# Substitutions in an antibody Fv directed at a Malassezia protein

The target was a ribosomal protein/NADH dehydrogenase domain-containing protein from Malassezia: MPPSRRAASLQSVIAALETGAGARKLPKAIASLQLRVPRKFENKRDWYVVSTYARSFLRQELPRLVYHNPDLQVNVEHPDNAPPSMIVHFTNMPERTIIFGDKSSADITRELLAMAQHT

The starting binder was an antibody Fv: VH: EVQLLESGGGLVQPGGSLRLSCAASGFGLNLATLSWVRQAPGKGLEWVSSIEVLLGYTYYADSVKGRFTISRDNSKNTLYLQMNSLRAEDTAVYYCARSLIPIDDGHTAMDVWGQGTTVTVSS VL: QAVLTQPASLSASPGASASLTCTLRSGISVGGYTIYWYQQKPGSPPQYLLRYYSDSDKQQGSGVPSRFSGSKDASANAGILLISGLQSEDEADYYCMIGLGNARVFGGGTKLTVL

Backbone model:
């Protein structure tokens, strides 16, 4: 079991939330995120496995995004047999899905941040 | 600042059920882990269950798995502990506690505690 | 075998120092864990005191006097809570805690008596 190395004062948590790829405002066109993640990070025969990178996104960058985007709606579901993914809902264009797969947490974050910039 | 207030404790017979509530308010509750910690009379602290508020992941001590269910009401900042199949050894003061999320796969201090609510399981 | 072991009681004189130990069981090395400390006075909920991972990664709880400090004794495989300049209000129960996997594990507690 890897131990936690990070200290948990309010100041240290805020400092961690203020840096990283997710420490910024999302484009206004992004209205909500819908996460499809397994009930546990543990590997199970009937469930998809969340990669180390996707776990890092969920545990590190997503909290940063939520902190910096207080009006963002984030909905989480735990489907039994669906690939771990994030559905991005827009105010003005069709939804898009990021399948986590083996993408790095930085790549997932960059892909999200780029989505509404083409409009 | 965060404030926690437990309720729902009482006297119940073995095999019975009880639901505890913890009303939470304050900064960053969607970035918190909320926990139940209990203390039997004259005994030490025992972690019971936790929920990561953002992702909804739940964790249980082995002594309560299958009998207790932690949950929260998304529309209110209220944490619940549904306790079924209660036993005499579940008699304790039940505290609600807040930890801020670790940014990594670790743990953080339980730096805010409620006053506790007492559960007595007795014939 | 218990994951964390604390002596059940400890006595010390006012003005002296008390060193409270929290020993991790064989197979779990103290060097890899943050040790969290809590104080509990009779009739009250526990209160967070401090945590210690290393001298560069430690934190005092809000309002906790500097006479409370944390350390580790690697040879004893233990976390240490040092209370210097003991005062009568330091008489309390003290618990250590670690995160172990997805669980939180408390020690059995030490009742500190200030005589």
């Amino acid at each position: 079991m890897p131990p936690s190395r990070r200290a948990a004062s309010l100041q240290s948590v805020i400092a961690a939330l203020e840096t990283g790829a997710g420490a910024r405002k999302l484009p206004k066109a992004i209205a909500s995120l819908q996460l499809r993640v397994p009930r546990k990070f543990e590997n199970k025969r009937d469930w998809y496995v969340v990669s180390t990178y996707a776990r890092s996104f969920l545990r590190q960058e997503l909290p940063r995004l939520v902190y910096h985007n207080p009006d963002l709606q984030v909905n989480v579901e735990h489907p039994d047999n669906a690939p771990p993914s994030m559905i991005v809902h827009f105010t003005n264009m069709p939804e898009r899905t990021i399948i986590f797969g083996d993408k790095s947490s930085a790549d997932i974050t960059r892909e999200l941040l780029a989505m509404a910039q083409h409009t | 600042e965060v404030q926690l207030l437990e309720s729902g404790g009482g006297l119940v017979q073995p095999g019975g059920s009880l639901r505890l509530s913890c009303a939470a308010s304050g900064f960053g509750l969607n970035l918190a882990t909320l926990s139940w910690v209990r203390q039997a009379p004259g005994k030490g602290l025992e972690w019971v269950s936790s929920i990561e508020v953002l992702l909804g992941y739940t964790y249980y001590a082995d002594s309560v798995k299958g009998r207790f269910t932690i949950s929260r009401d998304n529309s209110k900042n209220t944490l619940y502990l549904q306790m079924n199949s209660l036993r005499a050894e579940d008699t304790a003061v039940y505290y609600c506690a807040r930890s801020l999320i670790p940014i990594d796969d670790g743990h953080t201090a339980m730096d805010v505690w409620g006053q506790g609510t007492t559960v007595t399981v007795s014939s | 075998q218990a994951v964390l072991t604390q002596p059940a009681s400890l006595s010390a004189s006012p003005g002296a120092s008390a060193s409270l130990t929290c020993t991790l069981r064989s197979g779990i090395s103290v060097g890899g864990y943050t040790i969290y400390w809590y104080q509990q006075k009779p009739g009250s909920p526990p209160q967070y005191l401090l945590r210690y991972y290393s001298d560069s990664d430690k934190q005092q709880g809000s309002g906790v006097p500097s006479r409370f400090s944390g350390s580790k004794d690697a040879s004893a495989n233990a976390g240490i809570l040092l209370i210097s300049g003991l005062q009568s209000e330091d008489e309390a129960d003290y618990y250590c805690m670690i995160g172990l996997g997805n669980a939180r594990v408390f020690g059995g507690g030490t009742k500190l008596t200030v005589l």

Residues were numbered sequentially along each chain, not by an antibody scheme. All structures and binding changes were computed, and none was measured experimentally.

The site was largely helical. Heavy-chain L31 and L54 covered a hydrophobic patch around target P63 and V66, while heavy-chain E52 and D105 formed salt bridges with target R59. Heavy-chain Y57 lay against the target's strands.

## 1. Heavy-chain L54F + I103T + light-chain Y53W

Together, these substitutions lowered predicted affinity. Heavy-chain L54 had rested on target L62, P63 and V66, and heavy-chain I103 on target A16 and Q60. The mutant could not be placed reliably, so crowding by phenylalanine and lost nonpolar surface at threonine remained only possible causes.

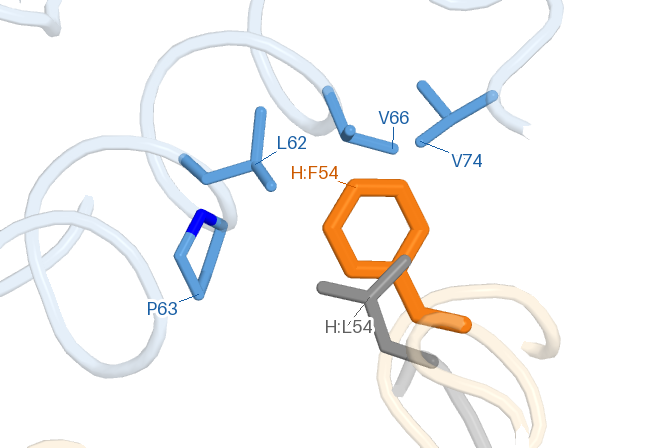
Heavy-chain L54F beside target L62, P63, V66 and V74, with the old side chain gray, the new one orange and target residues blue. Only one of the repeated predictions is pictured each time, with dashes for its possible hydrogen bonds; the description keeps to bonds found in a majority of the models.

## 2. Heavy-chain Y59W

The predicted effect of Y59W on binding was neutral. The tyrosine, in CDR-H2, had grazed target R59, whereas tryptophan lay against target E42. The new contact apparently added little, and the substitution was not kept.

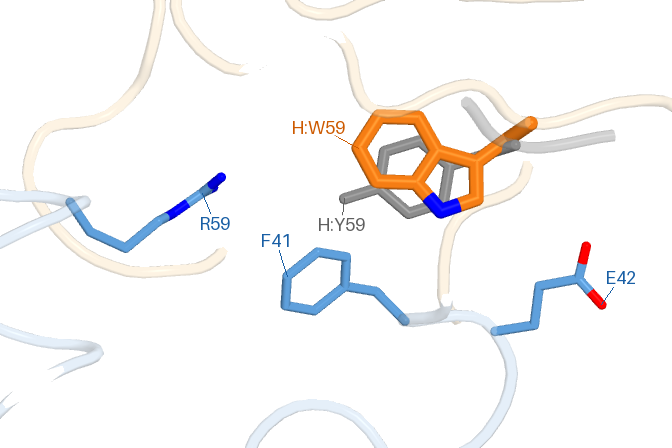
Heavy-chain Y59W with target F41, E42 and R59.

## 3. Heavy-chain L31W

Modelling estimated that L31W diminished binding. This CDR-H1 leucine had sat on target P63 and V66, and no dependable binding arrangement emerged with tryptophan. Both side chains are hydrophobic, which suggested that the rigid indole was too large for the patch.

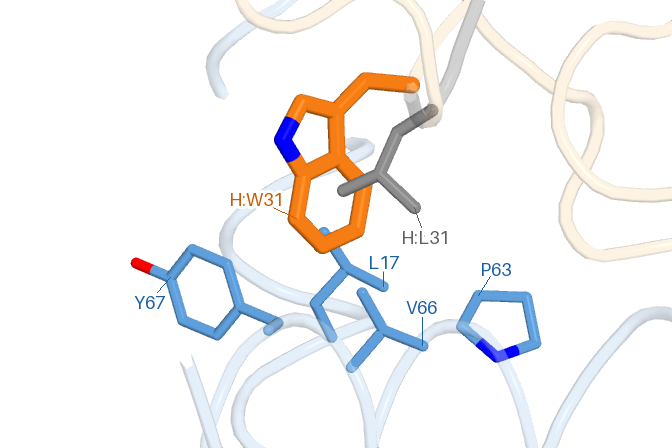
Heavy-chain L31W with target L17, P63, V66 and Y67.

## 4. Light-chain G101A

G101A was predicted to leave binding about unchanged and was not retained. Neither residue at this CDR-L3 position made lasting contact with the target. The binder shifted, but the added methyl group offered no evident advantage.

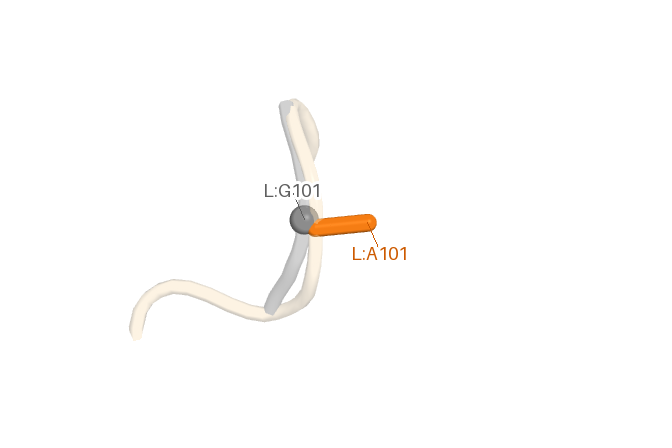
Light-chain G101A, with the old binder superimposed on the new pose and no target residue near enough to draw.

## 5. Heavy-chain E52Q

In prediction, E52Q underperformed the running best. The CDR-H2 glutamate had paired with target R59, and the mutant's position on the target was uncertain. Because glutamine keeps roughly the shape of glutamate without its charge, loss of the salt bridge was the likely cause.

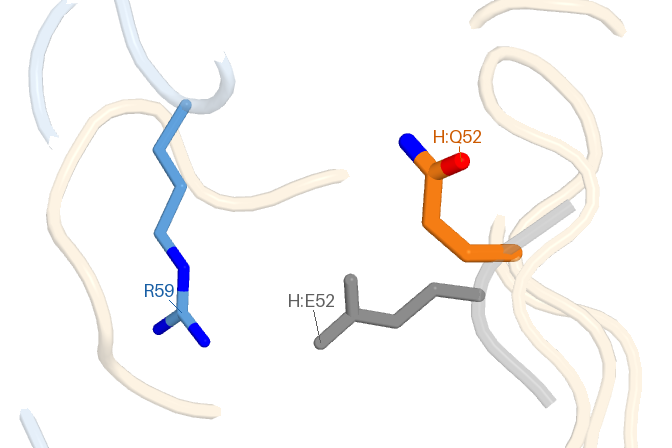
Heavy-chain E52Q with target R59.

## 6. Heavy-chain L31F + L54V + light-chain Y53D

This mutant was modelled to bind worse. Both heavy-chain leucines had covered target P63 and V66, while light-chain Y53 had only brushed target S4 and R5. The new contacts could not be established. A poorer fit to the hydrophobic patch was plausible, but no substitution could be singled out.

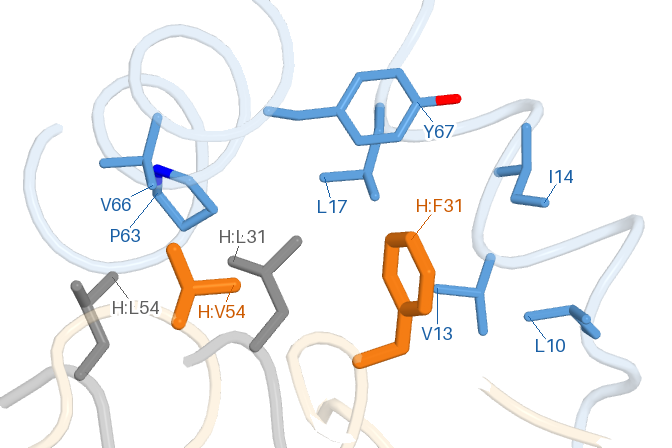
Heavy-chain L31F + L54V with target residues including V13, L17, P63, V66 and Y67.

## 7. Heavy-chain Y59D + D105Y + light-chain Y53M

These substitutions kept predicted affinity about the same. Heavy-chain D105, in CDR-H3, exchanged salt bridges with target R55 and R59 for tyrosine packing against R59. The other two new residues made no persistent contact, and as the binder moved, heavy-chain F27 left target L10. Those salt bridges therefore seemed replaceable in this combination. The starting design remained the running best.

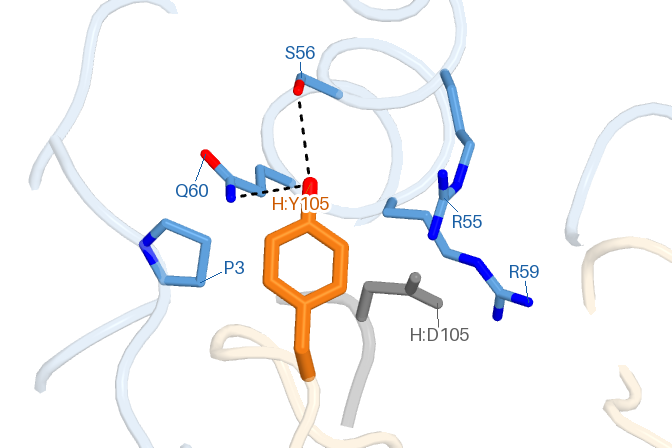
Heavy-chain D105Y with target P3, R55, S56, R59 and Q60.

## 8. Heavy-chain Y57F

The computed effect of Y57F on binding was an improvement, and this mutant became the running best. The tyrosine had contacted target V37, R39, F41 and H78 and hydrogen-bonded to the backbone of P38. Phenylalanine settled against target Y48 and H78, and heavy-chain K65 gained a hydrogen bond to the backbone of target K44. Removing the hydroxyl may have freed CDR-H2 to sit more favorably on the strands.

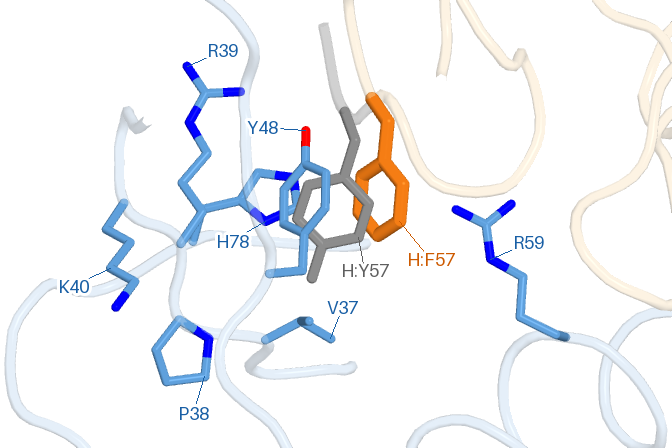
Heavy-chain Y57F with target residues including V37, P38, R39, Y48 and H78.

## 9. Heavy-chain L55W + Y59N + I103W

This combination was estimated to diminish binding greatly. Heavy-chain L55 had contacted target L58, heavy-chain I103 had nestled among target A16, L17, Q60 and P63, and heavy-chain Y59 had been peripheral. No trustworthy complex was obtained. Two tryptophans may have overfilled spaces suited to smaller aliphatic residues, although neither was tested alone.

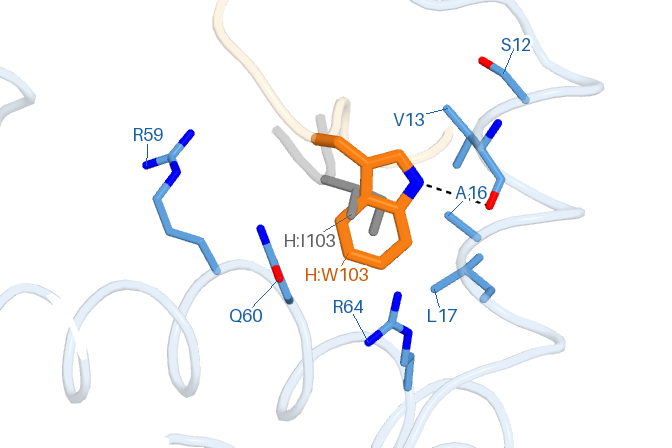
Heavy-chain I103W with target residues including V13, A16, L17 and Q60.

## 10. Heavy-chain F57K

Against the running best, F57K was predicted to give a poorer binder. Lysine kept contact with target Y48 and hydrogen-bonded to the backbone of target D46, but lost the ring's packing on target H78. The repositioned binder also gained contacts, including a salt bridge between heavy-chain D105 and target R5. These apparently did not compensate for the aromatic ring, and F57 was retained.

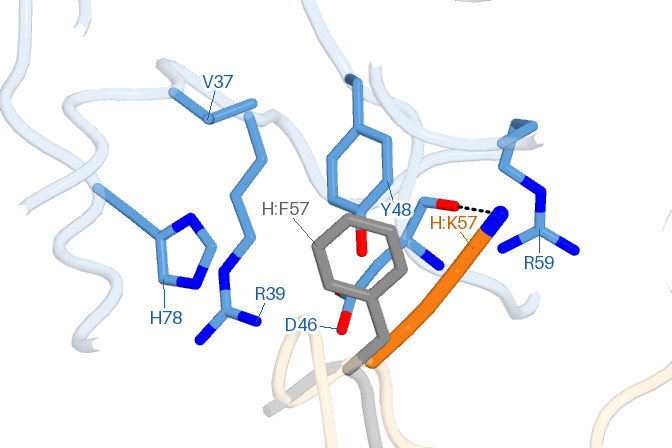
Heavy-chain F57K with target residues including V37, D46, Y48 and H78.

## 11. Heavy-chain L31Y + T108F + light-chain T34I

This set fell below the running best in predicted binding. Heavy-chain L31 had covered target P63, V66 and Y67, whereas tyrosine met target L17 and Y67 in a shifted complex. The other two positions scarcely engaged the target before or after. Departure from P63 and V66 was a plausible cause, consistent with the earlier aromatic substitutions at this position.

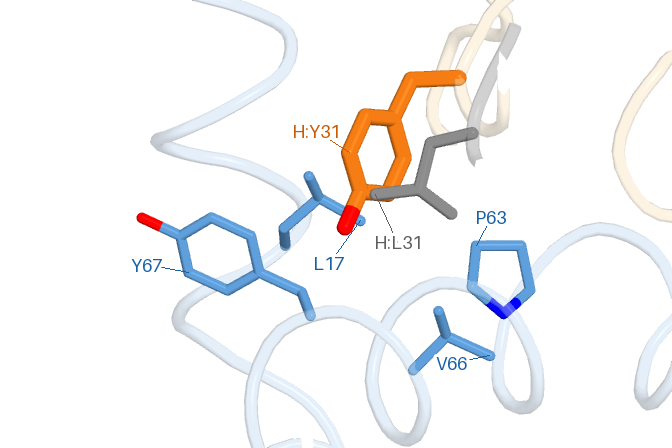
Heavy-chain L31Y with target L17, P63, V66 and Y67.

## 12. Heavy-chain D105A + T108F + light-chain Y53W

For this mutant, modelled binding was weaker. Heavy-chain D105 lost its salt bridge with target R55, and none of the new residues held a stable contact. Unlike the tyrosine in mutant 7, alanine offered no packing in exchange. That might explain the difference, although the accompanying substitutions could also have contributed.

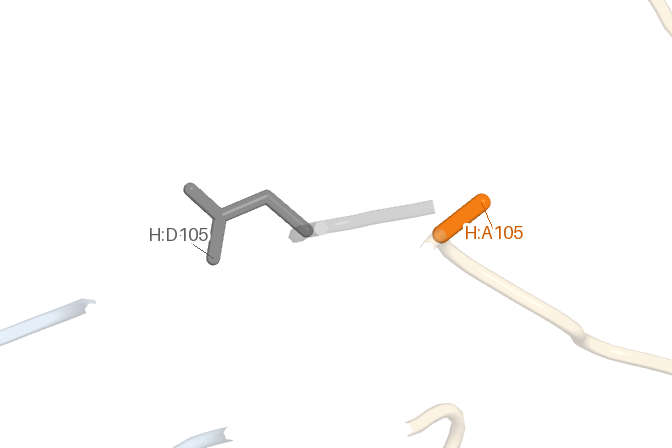
Heavy-chain D105A, with the old binder overlaid on the new pose and no target residue within drawing range.

## 13. Heavy-chain L54V + light-chain Y53D + D57I

These substitutions sharply lowered predicted affinity. Heavy-chain L54 had reached target L62, P63, V66 and V74. Light-chain D57 had only skimmed target R6 and A7, and light-chain Y53 had no regular partner. The mutant's placement was unresolved, but the shorter valine was the likeliest culprit, since it replaced the most engaged residue.

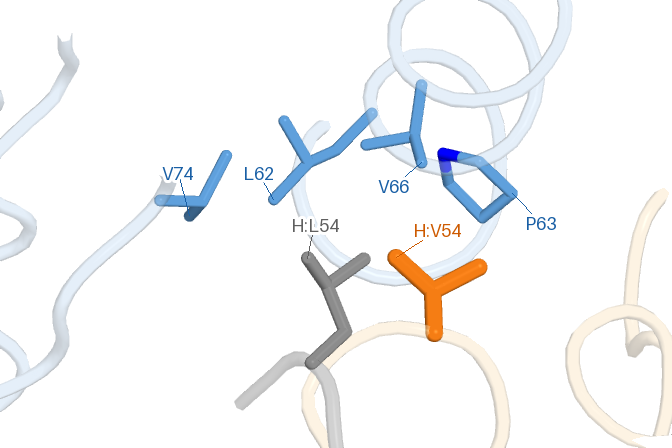
Heavy-chain L54V with target L62, P63, V66 and V74.

## 14. Heavy-chain N30R + G56D + T108N

The predicted effect of this set was a large improvement, and it became the running best. All three original residues had made only glancing contact. Heavy-chain R30 now lay along target V66 and hydrogen-bonded to the backbone of target P70 and L72, as suits a long side chain tipped with hydrogen-bond donors. Heavy-chain D56 packed against target V76 and hydrogen-bonded through its own backbone to target H78, while heavy-chain N108 had no sustained contact.

As the binder shifted, light-chain Q59 gained a hydrogen bond to target S9, and heavy-chain L100 left target L10. The contacts pointed to R30 and D56, but their individual contributions were not separated.

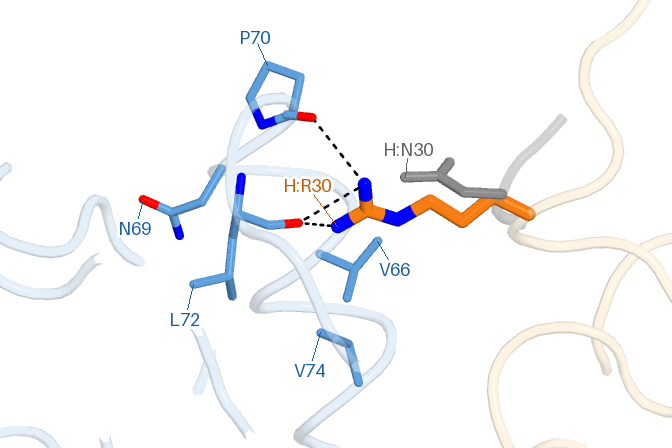
Heavy-chain N30R with target V66, N69, P70, L72 and V74.

## The resulting design and the target's preferences

The best design overall carried heavy-chain N30R + G56D + Y57F + T108N: VH: EVQLLESGGGLVQPGGSLRLSCAASGFGLRLATLSWVRQAPGKGLEWVSSIEVLLDFTYYADSVKGRFTISRDNSKNTLYLQMNSLRAEDTAVYYCARSLIPIDDGHNAMDVWGQGTTVTVSS VL: QAVLTQPASLSASPGASASLTCTLRSGISVGGYTIYWYQQKPGSPPQYLLRYYSDSDKQQGSGVPSRFSGSKDASANAGILLISGLQSEDEADYYCMIGLGNARVFGGGTKLTVL

It was predicted to bind far better than the starting design, with moderate confidence in the modelled interface.

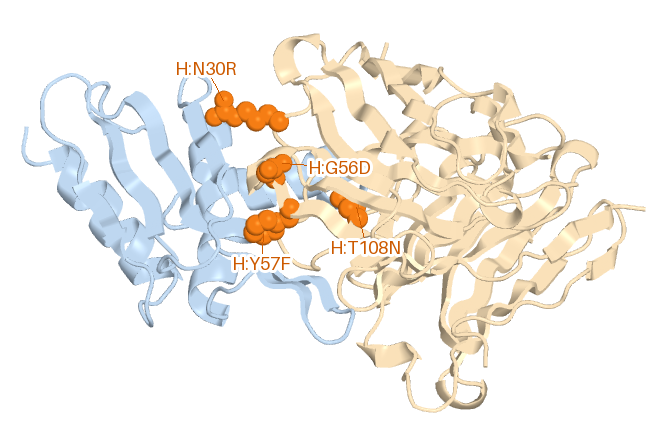
The final complex, with the target pale blue, the binder pale orange and side chains differing from the start as orange spheres.

The predictions favored an interface carried mainly by the heavy chain. At its center were leucines at heavy-chain positions 31 and 54, over target P63 and V66, and a negative charge at heavy-chain 52, facing target R59. Phenylalanine was preferred to tyrosine or lysine at heavy-chain 57, beside target Y48 and H78. Evidence from combined substitutions also supported aliphatic heavy-chain L55 and I103, together with heavy-chain R30 reaching the target's loop backbone and heavy-chain D56 lying against target V76.

The predictions argued against neutralizing heavy-chain E52 or placing an aromatic ring at heavy-chain 31. Less directly, they disfavored resizing heavy-chain L54 and introducing large aromatic residues at heavy-chain 55, 103 and 108.